The starting design is a 66-residue minibinder that lays its second and third helices across a UPF0033 domain-containing protein from Pseudomonadota.

Target sequence: MVTSKEQMLDATGLMCPMPLLKAKQALRQLQAGQILHVMASDAGSSRDIPVFVHRSGHTLQRSEEIDGIFHFWIAKGLE

Starting design: QFLLFLRRAKSRRARRIILNAQEDFFDFIDRLEREGDMSSEEYFRRAMDFHRRQSRRLERVVRADQ

The binder covers a hydrophobic patch around target Pro17, Met18 and Leu21, while its acidic residues pair with target Lys24 and Arg55. All structures and binding effects described here are computed predictions, not measurements. Each round makes swaps in the baseline, the best design so far.

## Round 1

Binder Gln1 contacts target Cys16 and Asp48, Ile29 rests against target Leu21 and Lys24, and Phe44 covers target Met18, Leu21 and Lys22. How does p.Gln1Asn + p.Ile29Thr + p.Phe44Glu alter recognition of the target?

Result: Predicted recognition improves greatly, and this becomes the baseline. Glu44 keeps target Met18, adding a salt bridge to Lys22 and a hydrogen bond to Gln25. Asn1 retains only target Cys16, and Thr29 makes little contact. The new charge pair plausibly helps, but no swap is tested alone.

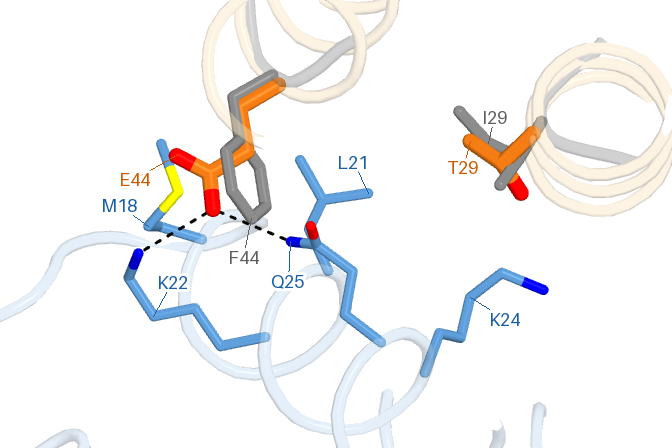
Swaps p.Phe44Glu + p.Ile29Thr, with old side chains gray, new ones orange, and target Met18, Leu21, Lys22, Lys24 and Gln25 blue. Dashes in these pictures mark polar contacts in a single prediction; a bond that most other predictions lack is treated as absent in the text.

## Round 2

Binder Tyr43, in helix 3, lies against target Leu21 and Gln25. Does p.Tyr43Thr impair binding?

Result: Yes, predicted binding is impaired. Thr43 only grazes target Gln25, which loses its hydrogen bonds to binder Ser40 and Glu44. Threonine seems too short to replace the ring.

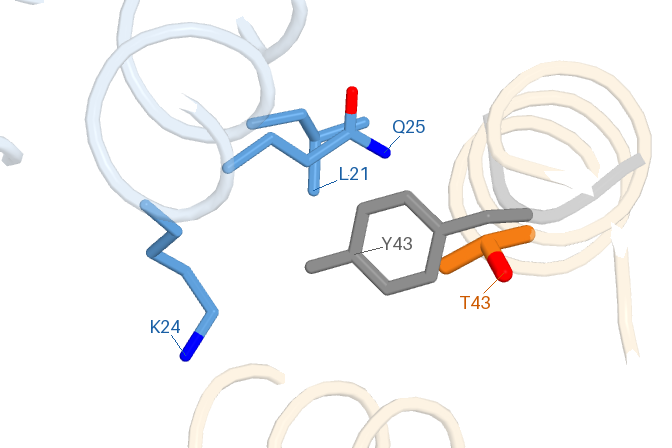
Swap p.Tyr43Thr beside target Leu21, Lys24 and Gln25.

## Round 3

Binder Gln22 hydrogen-bonds to target Asp48, Asp30 pairs with target Lys24 and Arg55, and Glu44 engages target Met18, Lys22 and Gln25. Is p.Gln22Tyr + p.Asp30Phe + p.Glu44Val likely to strengthen binding?

Result: No, it is predicted to weaken binding greatly. Tyr22 and Phe30 reach target Val51 and Phe52 respectively, while Val44 keeps only target Met18. The added packing probably cannot repay the lost salt bridges.

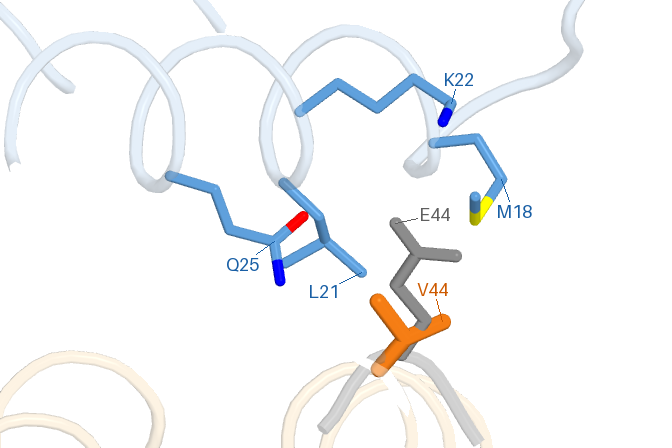
Swap p.Glu44Val beside target Met18, Lys22 and Gln25.

## Round 4

Binder Asp27, in helix 2, forms a salt bridge with target Arg55. Is binding preserved with p.Asp27Ser?

Result: Yes, predicted binding is essentially preserved, and the baseline stays. Ser27 hardly reaches target Arg55, but binder Glu23 and Asp30 may be partners enough for it.

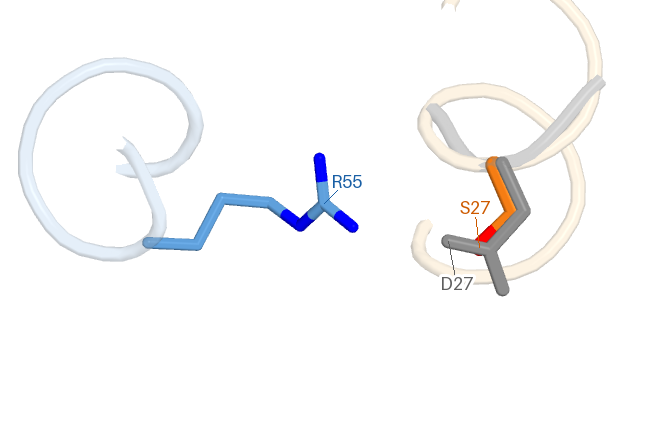
Swap p.Asp27Ser beside target Arg55.

## Round 5

Binder Phe2 brushes target Asp48, and Asp30 bridges target Lys24 and Arg55. How does binding shift, if at all, with p.Phe2Asn + p.Asp30Glu?

Result: Predicted binding hardly shifts, and neither swap is kept. Asn2 has no lasting contact, and Glu30 pairs only with target Arg55. Binder Glu33 may suffice for target Lys24.

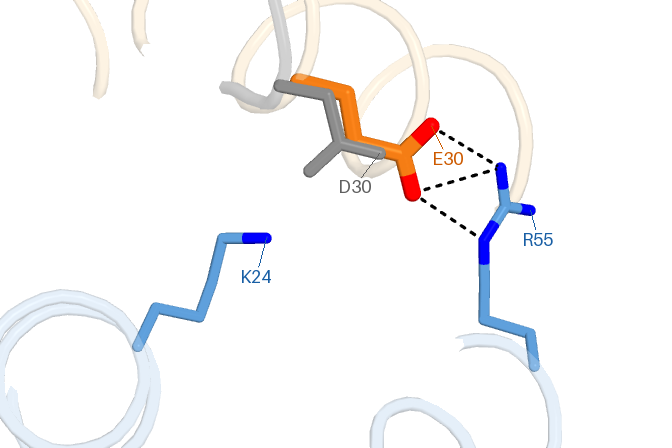
Swap p.Asp30Glu beside target Lys24 and Arg55.

## Round 6

Binder Gln22 and Ser40 hydrogen-bond to target Asp48 and Gln25 respectively. A colleague expects p.Gln22Glu + p.Ser40Glu to bind more poorly than the baseline; does the prediction agree?

Result: No, predicted binding is stronger, and both swaps are kept. Glu22 forms a salt bridge with target Arg47, which may outweigh repulsion from neighbouring Asp48. Glu40 rests on target Gln25, and binder Asn1 gains a hydrogen bond to target Asp42. The two swaps' contributions are not separated.

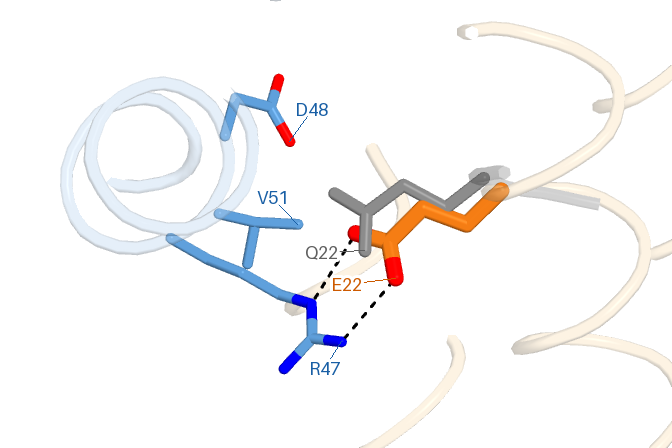
Swap p.Gln22Glu beside target Arg47, Asp48 and Val51.

## Round 7

Binder Tyr43 still covers target Leu21 and Gln25. How does p.Tyr43Leu alter recognition?

Result: Predicted recognition worsens. Leu43 merely skims target Gln25, and binder Met48 also loses target Leu21. Hydrophobicity alone apparently cannot replace a broad aromatic ring.

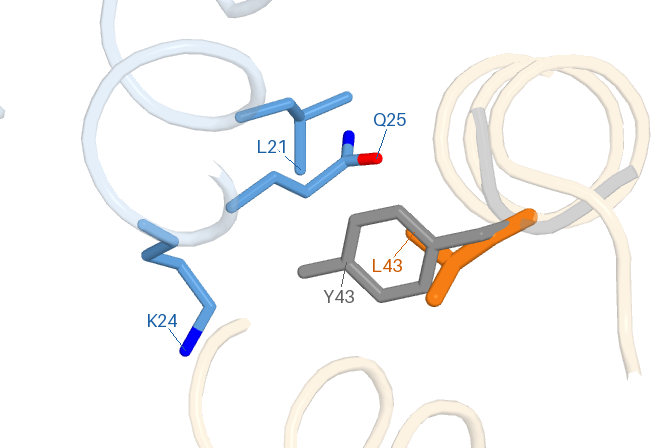
Swap p.Tyr43Leu beside target Leu21, Lys24 and Gln25.

## Round 8

Binder Phe26 sits among target Leu20, Val51, Phe52 and Arg55, while Ala47 meets target Leu21 and His51 meets target Pro17. Does p.Phe26Val + p.Ala47Trp + p.His51Phe impair binding?

Result: Yes, predicted binding is severely impaired. The binder cannot be placed reliably, so contacts offer no explanation. Crowding by tryptophan in an alanine's space is one possibility.

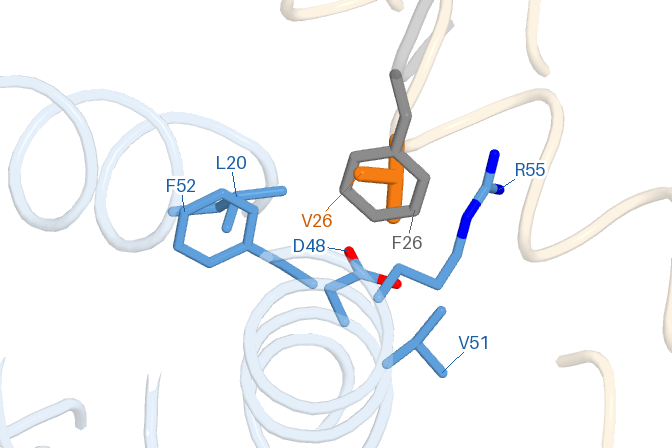
Swap p.Phe26Val with target Leu20, Val51, Phe52 and Arg55.

## Round 9

Binder Phe26, in helix 2, again starts against target Leu20, Val51, Phe52 and Arg55. Is p.Phe26Leu likely to strengthen binding?

Result: Yes, stronger binding is predicted, and Leu26 joins the baseline. It contacts only target Arg55, while binder Glu22 gains target Val51. The smaller side chain may let the helix settle better despite touching less.

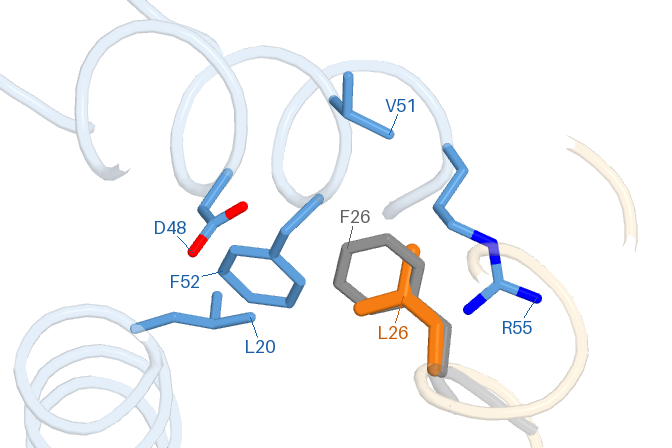
Swap p.Phe26Leu with target Leu20, Val51, Phe52 and Arg55.

## Round 10

Binder Glu22 pairs with target Arg47, Leu26 leans on target Arg55, and Asp30 bridges target Lys24 and Arg55. Is binding preserved with p.Glu22Trp + p.Leu26Glu + p.Asp30Tyr?

Result: No, predicted binding is greatly reduced. Trp22 lies against target Arg47, Glu26 scarcely reaches target Arg55, and Tyr30 finds no steady partner. Losing the salt bridges from binder positions 22, 23 and 30 probably contributes.

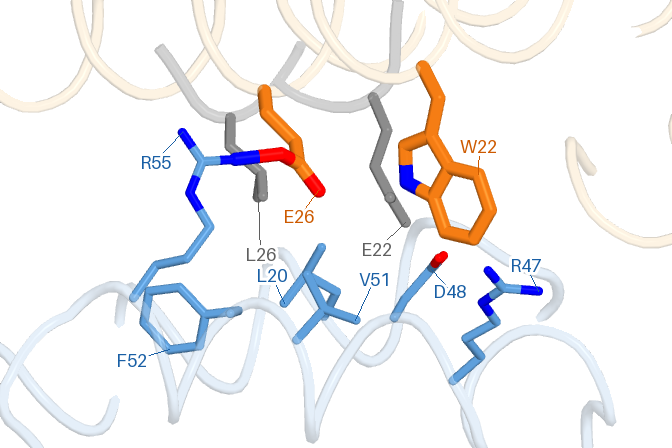
Swaps p.Leu26Glu + p.Glu22Trp beside target Arg47, Val51 and Arg55.

## Round 11

Binder Glu22 contacts target Arg47 and Val51, and Leu26 contacts target Arg55. How does binding shift, if at all, with p.Glu22Tyr + p.Leu26Lys?

Result: Predicted binding shifts sharply downward, and no dependable bound arrangement emerges. Removing an acid and adding a positive charge near the target's arginines may be responsible.

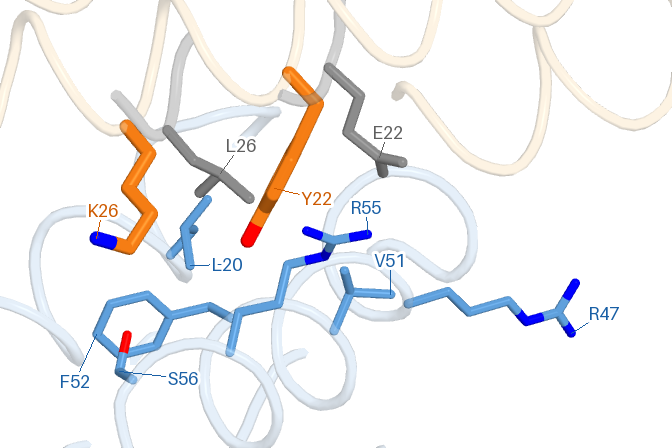
Swaps p.Glu22Tyr + p.Leu26Lys with target Arg47, Val51 and Arg55.

## Round 12

Binder Phe25 touches target Pro17, Leu26 touches target Arg55, and Tyr43 covers target Leu21 and Gln25. A colleague expects poorer binding from p.Phe25Met + p.Leu26Val + p.Tyr43Glu; does the prediction agree?

Result: Yes, predicted binding is far poorer. Met25 keeps target Pro17, Val26 meets target Val51 and Phe52, and Glu43 adds a salt bridge to target Arg28. However, binder Glu23 loses target Arg55, and Ala47 loses target Leu21. These losses and the missing rings may outweigh the gains.

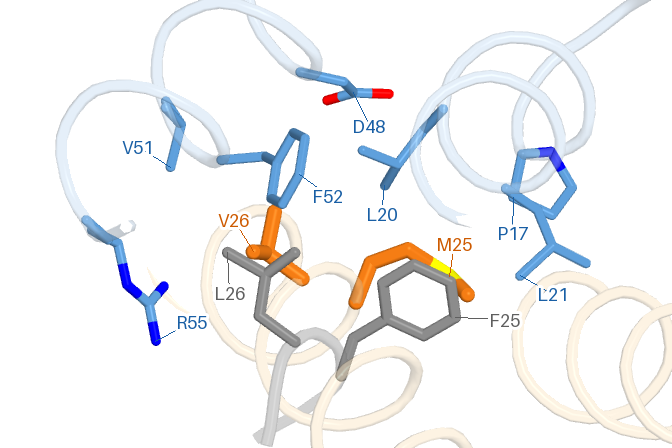
Swaps p.Leu26Val + p.Phe25Met beside target Pro17, Val51, Phe52 and Arg55.

## Round 13

Binder Leu26 rests against target Arg55. How does p.Leu26Val alone alter recognition?

Result: Predicted recognition worsens. Val26 still touches target Arg55, but binder Asp30 loses its salt bridge there. Shorter, beta-branched valine may position the arginine less well.

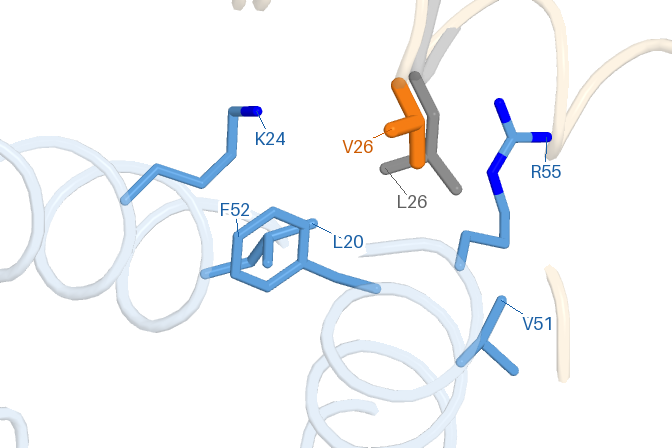
Swap p.Leu26Val beside target Val51, Phe52 and Arg55.

## Round 14

Binder Glu40, in helix 3, lies against target Gln25. Is p.Glu40Asp likely to strengthen binding?

Result: No, it is predicted to be about neutral, and Glu40 stays. Asp40 keeps the same contact, suggesting that the extra length matters little.

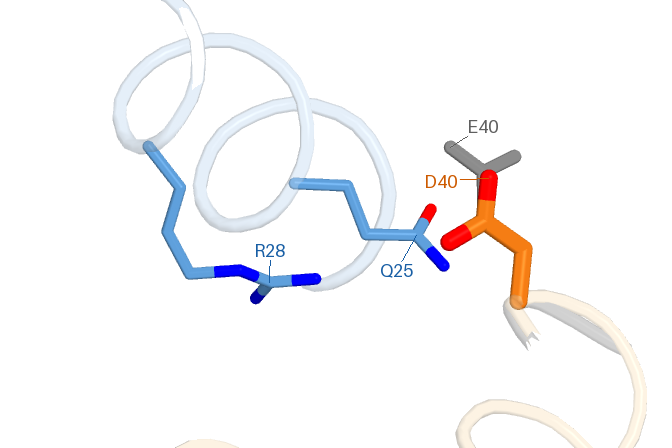
Swap p.Glu40Asp beside target Gln25 and Arg28.

## Round 15

Binder Thr29, in helix 2, lightly brushes target Leu21 and Lys24. Is binding preserved with p.Thr29Tyr?

Result: No, predicted binding is greatly reduced. Tyr29 presses against both residues and hydrogen-bonds to target Gln25, but binder Tyr43 loses target Leu21. The two rings may compete for the same space.

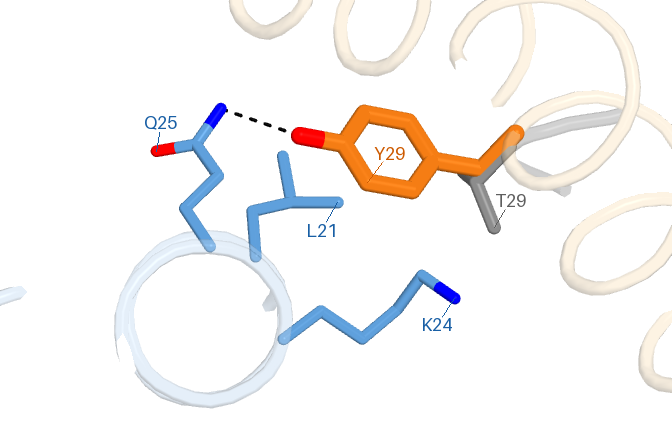
Swap p.Thr29Tyr beside target Leu21, Lys24 and Gln25.

## Round 16

Binder Glu33 pairs with target Lys24 and touches Arg28, while Tyr43 covers target Leu21 and Gln25. How does binding shift, if at all, with p.Glu33Asp + p.Tyr43Trp?

Result: Predicted binding stays about level, and the baseline stands. Asp33 pairs with both target Lys24 and Arg28, while Trp43 keeps tyrosine's contacts and adds target Lys24. Retaining an acid and a ring seems sufficient.

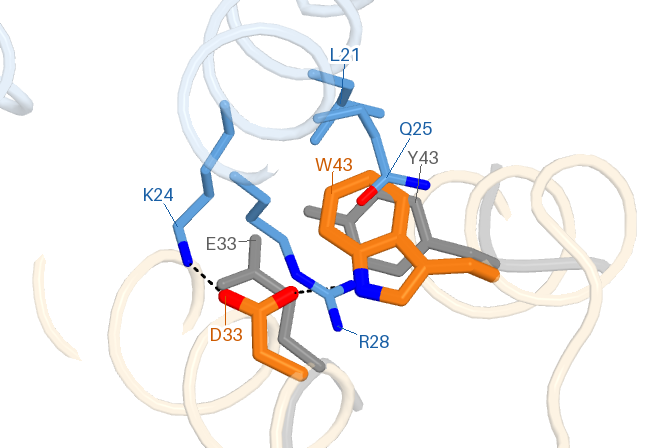
Swaps p.Tyr43Trp + p.Glu33Asp beside target Leu21, Lys24, Gln25 and Arg28.

## Round 17

Binder Glu40 touches target Gln25. A colleague expects poorer binding from p.Glu40Arg; does the prediction agree?

Result: No, predicted binding is comparable, and Glu40 stays. Arg40 also rests on target Gln25, so the sign of the charge appears unimportant here.

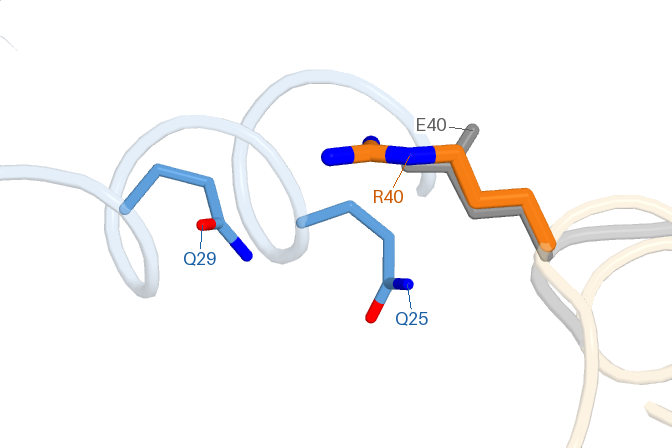
Swap p.Glu40Arg beside target Gln25 and Gln29.

## What this target wants

The best design is the baseline from round 9, carrying p.Gln1Asn + p.Gln22Glu + p.Phe26Leu + p.Ile29Thr + p.Ser40Glu + p.Phe44Glu. Its interface is confidently modelled, and it is predicted to bind far better than the starting design.

Final design: NFLLFLRRAKSRRARRIILNAEEDFLDFTDRLEREGDMSEEEYERRAMDFHRRQSRRLERVVRADQ

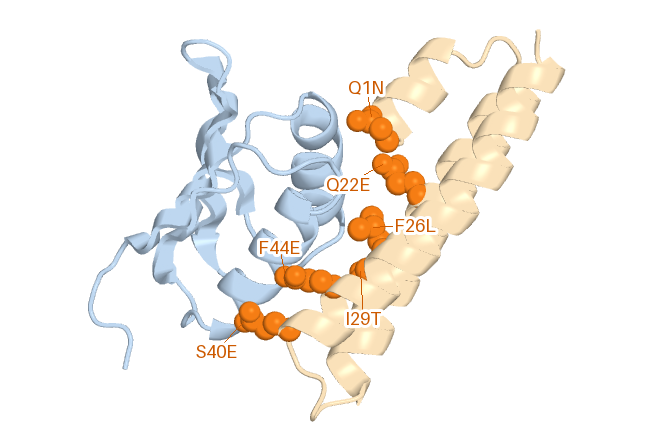
The final complex, with the target pale blue, the binder pale orange, and side chains that differ from the start as orange spheres.

The predictions favor a hydrophobic centre edged with acids. Binder Phe25, Tyr43, Ala47, Met48 and His51 cover target Pro17, Met18 and Leu21. Around them, binder Glu22 pairs with target Arg47, Glu44 with target Lys22, and Glu23, Asp27, Asp30 and Glu33 with target Lys24 or Arg55.

On the binder, they favor an aromatic ring at 43, leucine over phenylalanine or valine at 26, and a compact side chain at 29. Position 40 accepts either charge, and Asp27 can give way to serine. They disfavor a bulky ring at 29 and combinations that trade the acids at 22, 30 or 44 for aromatic or hydrophobic residues, even when new contacts appear.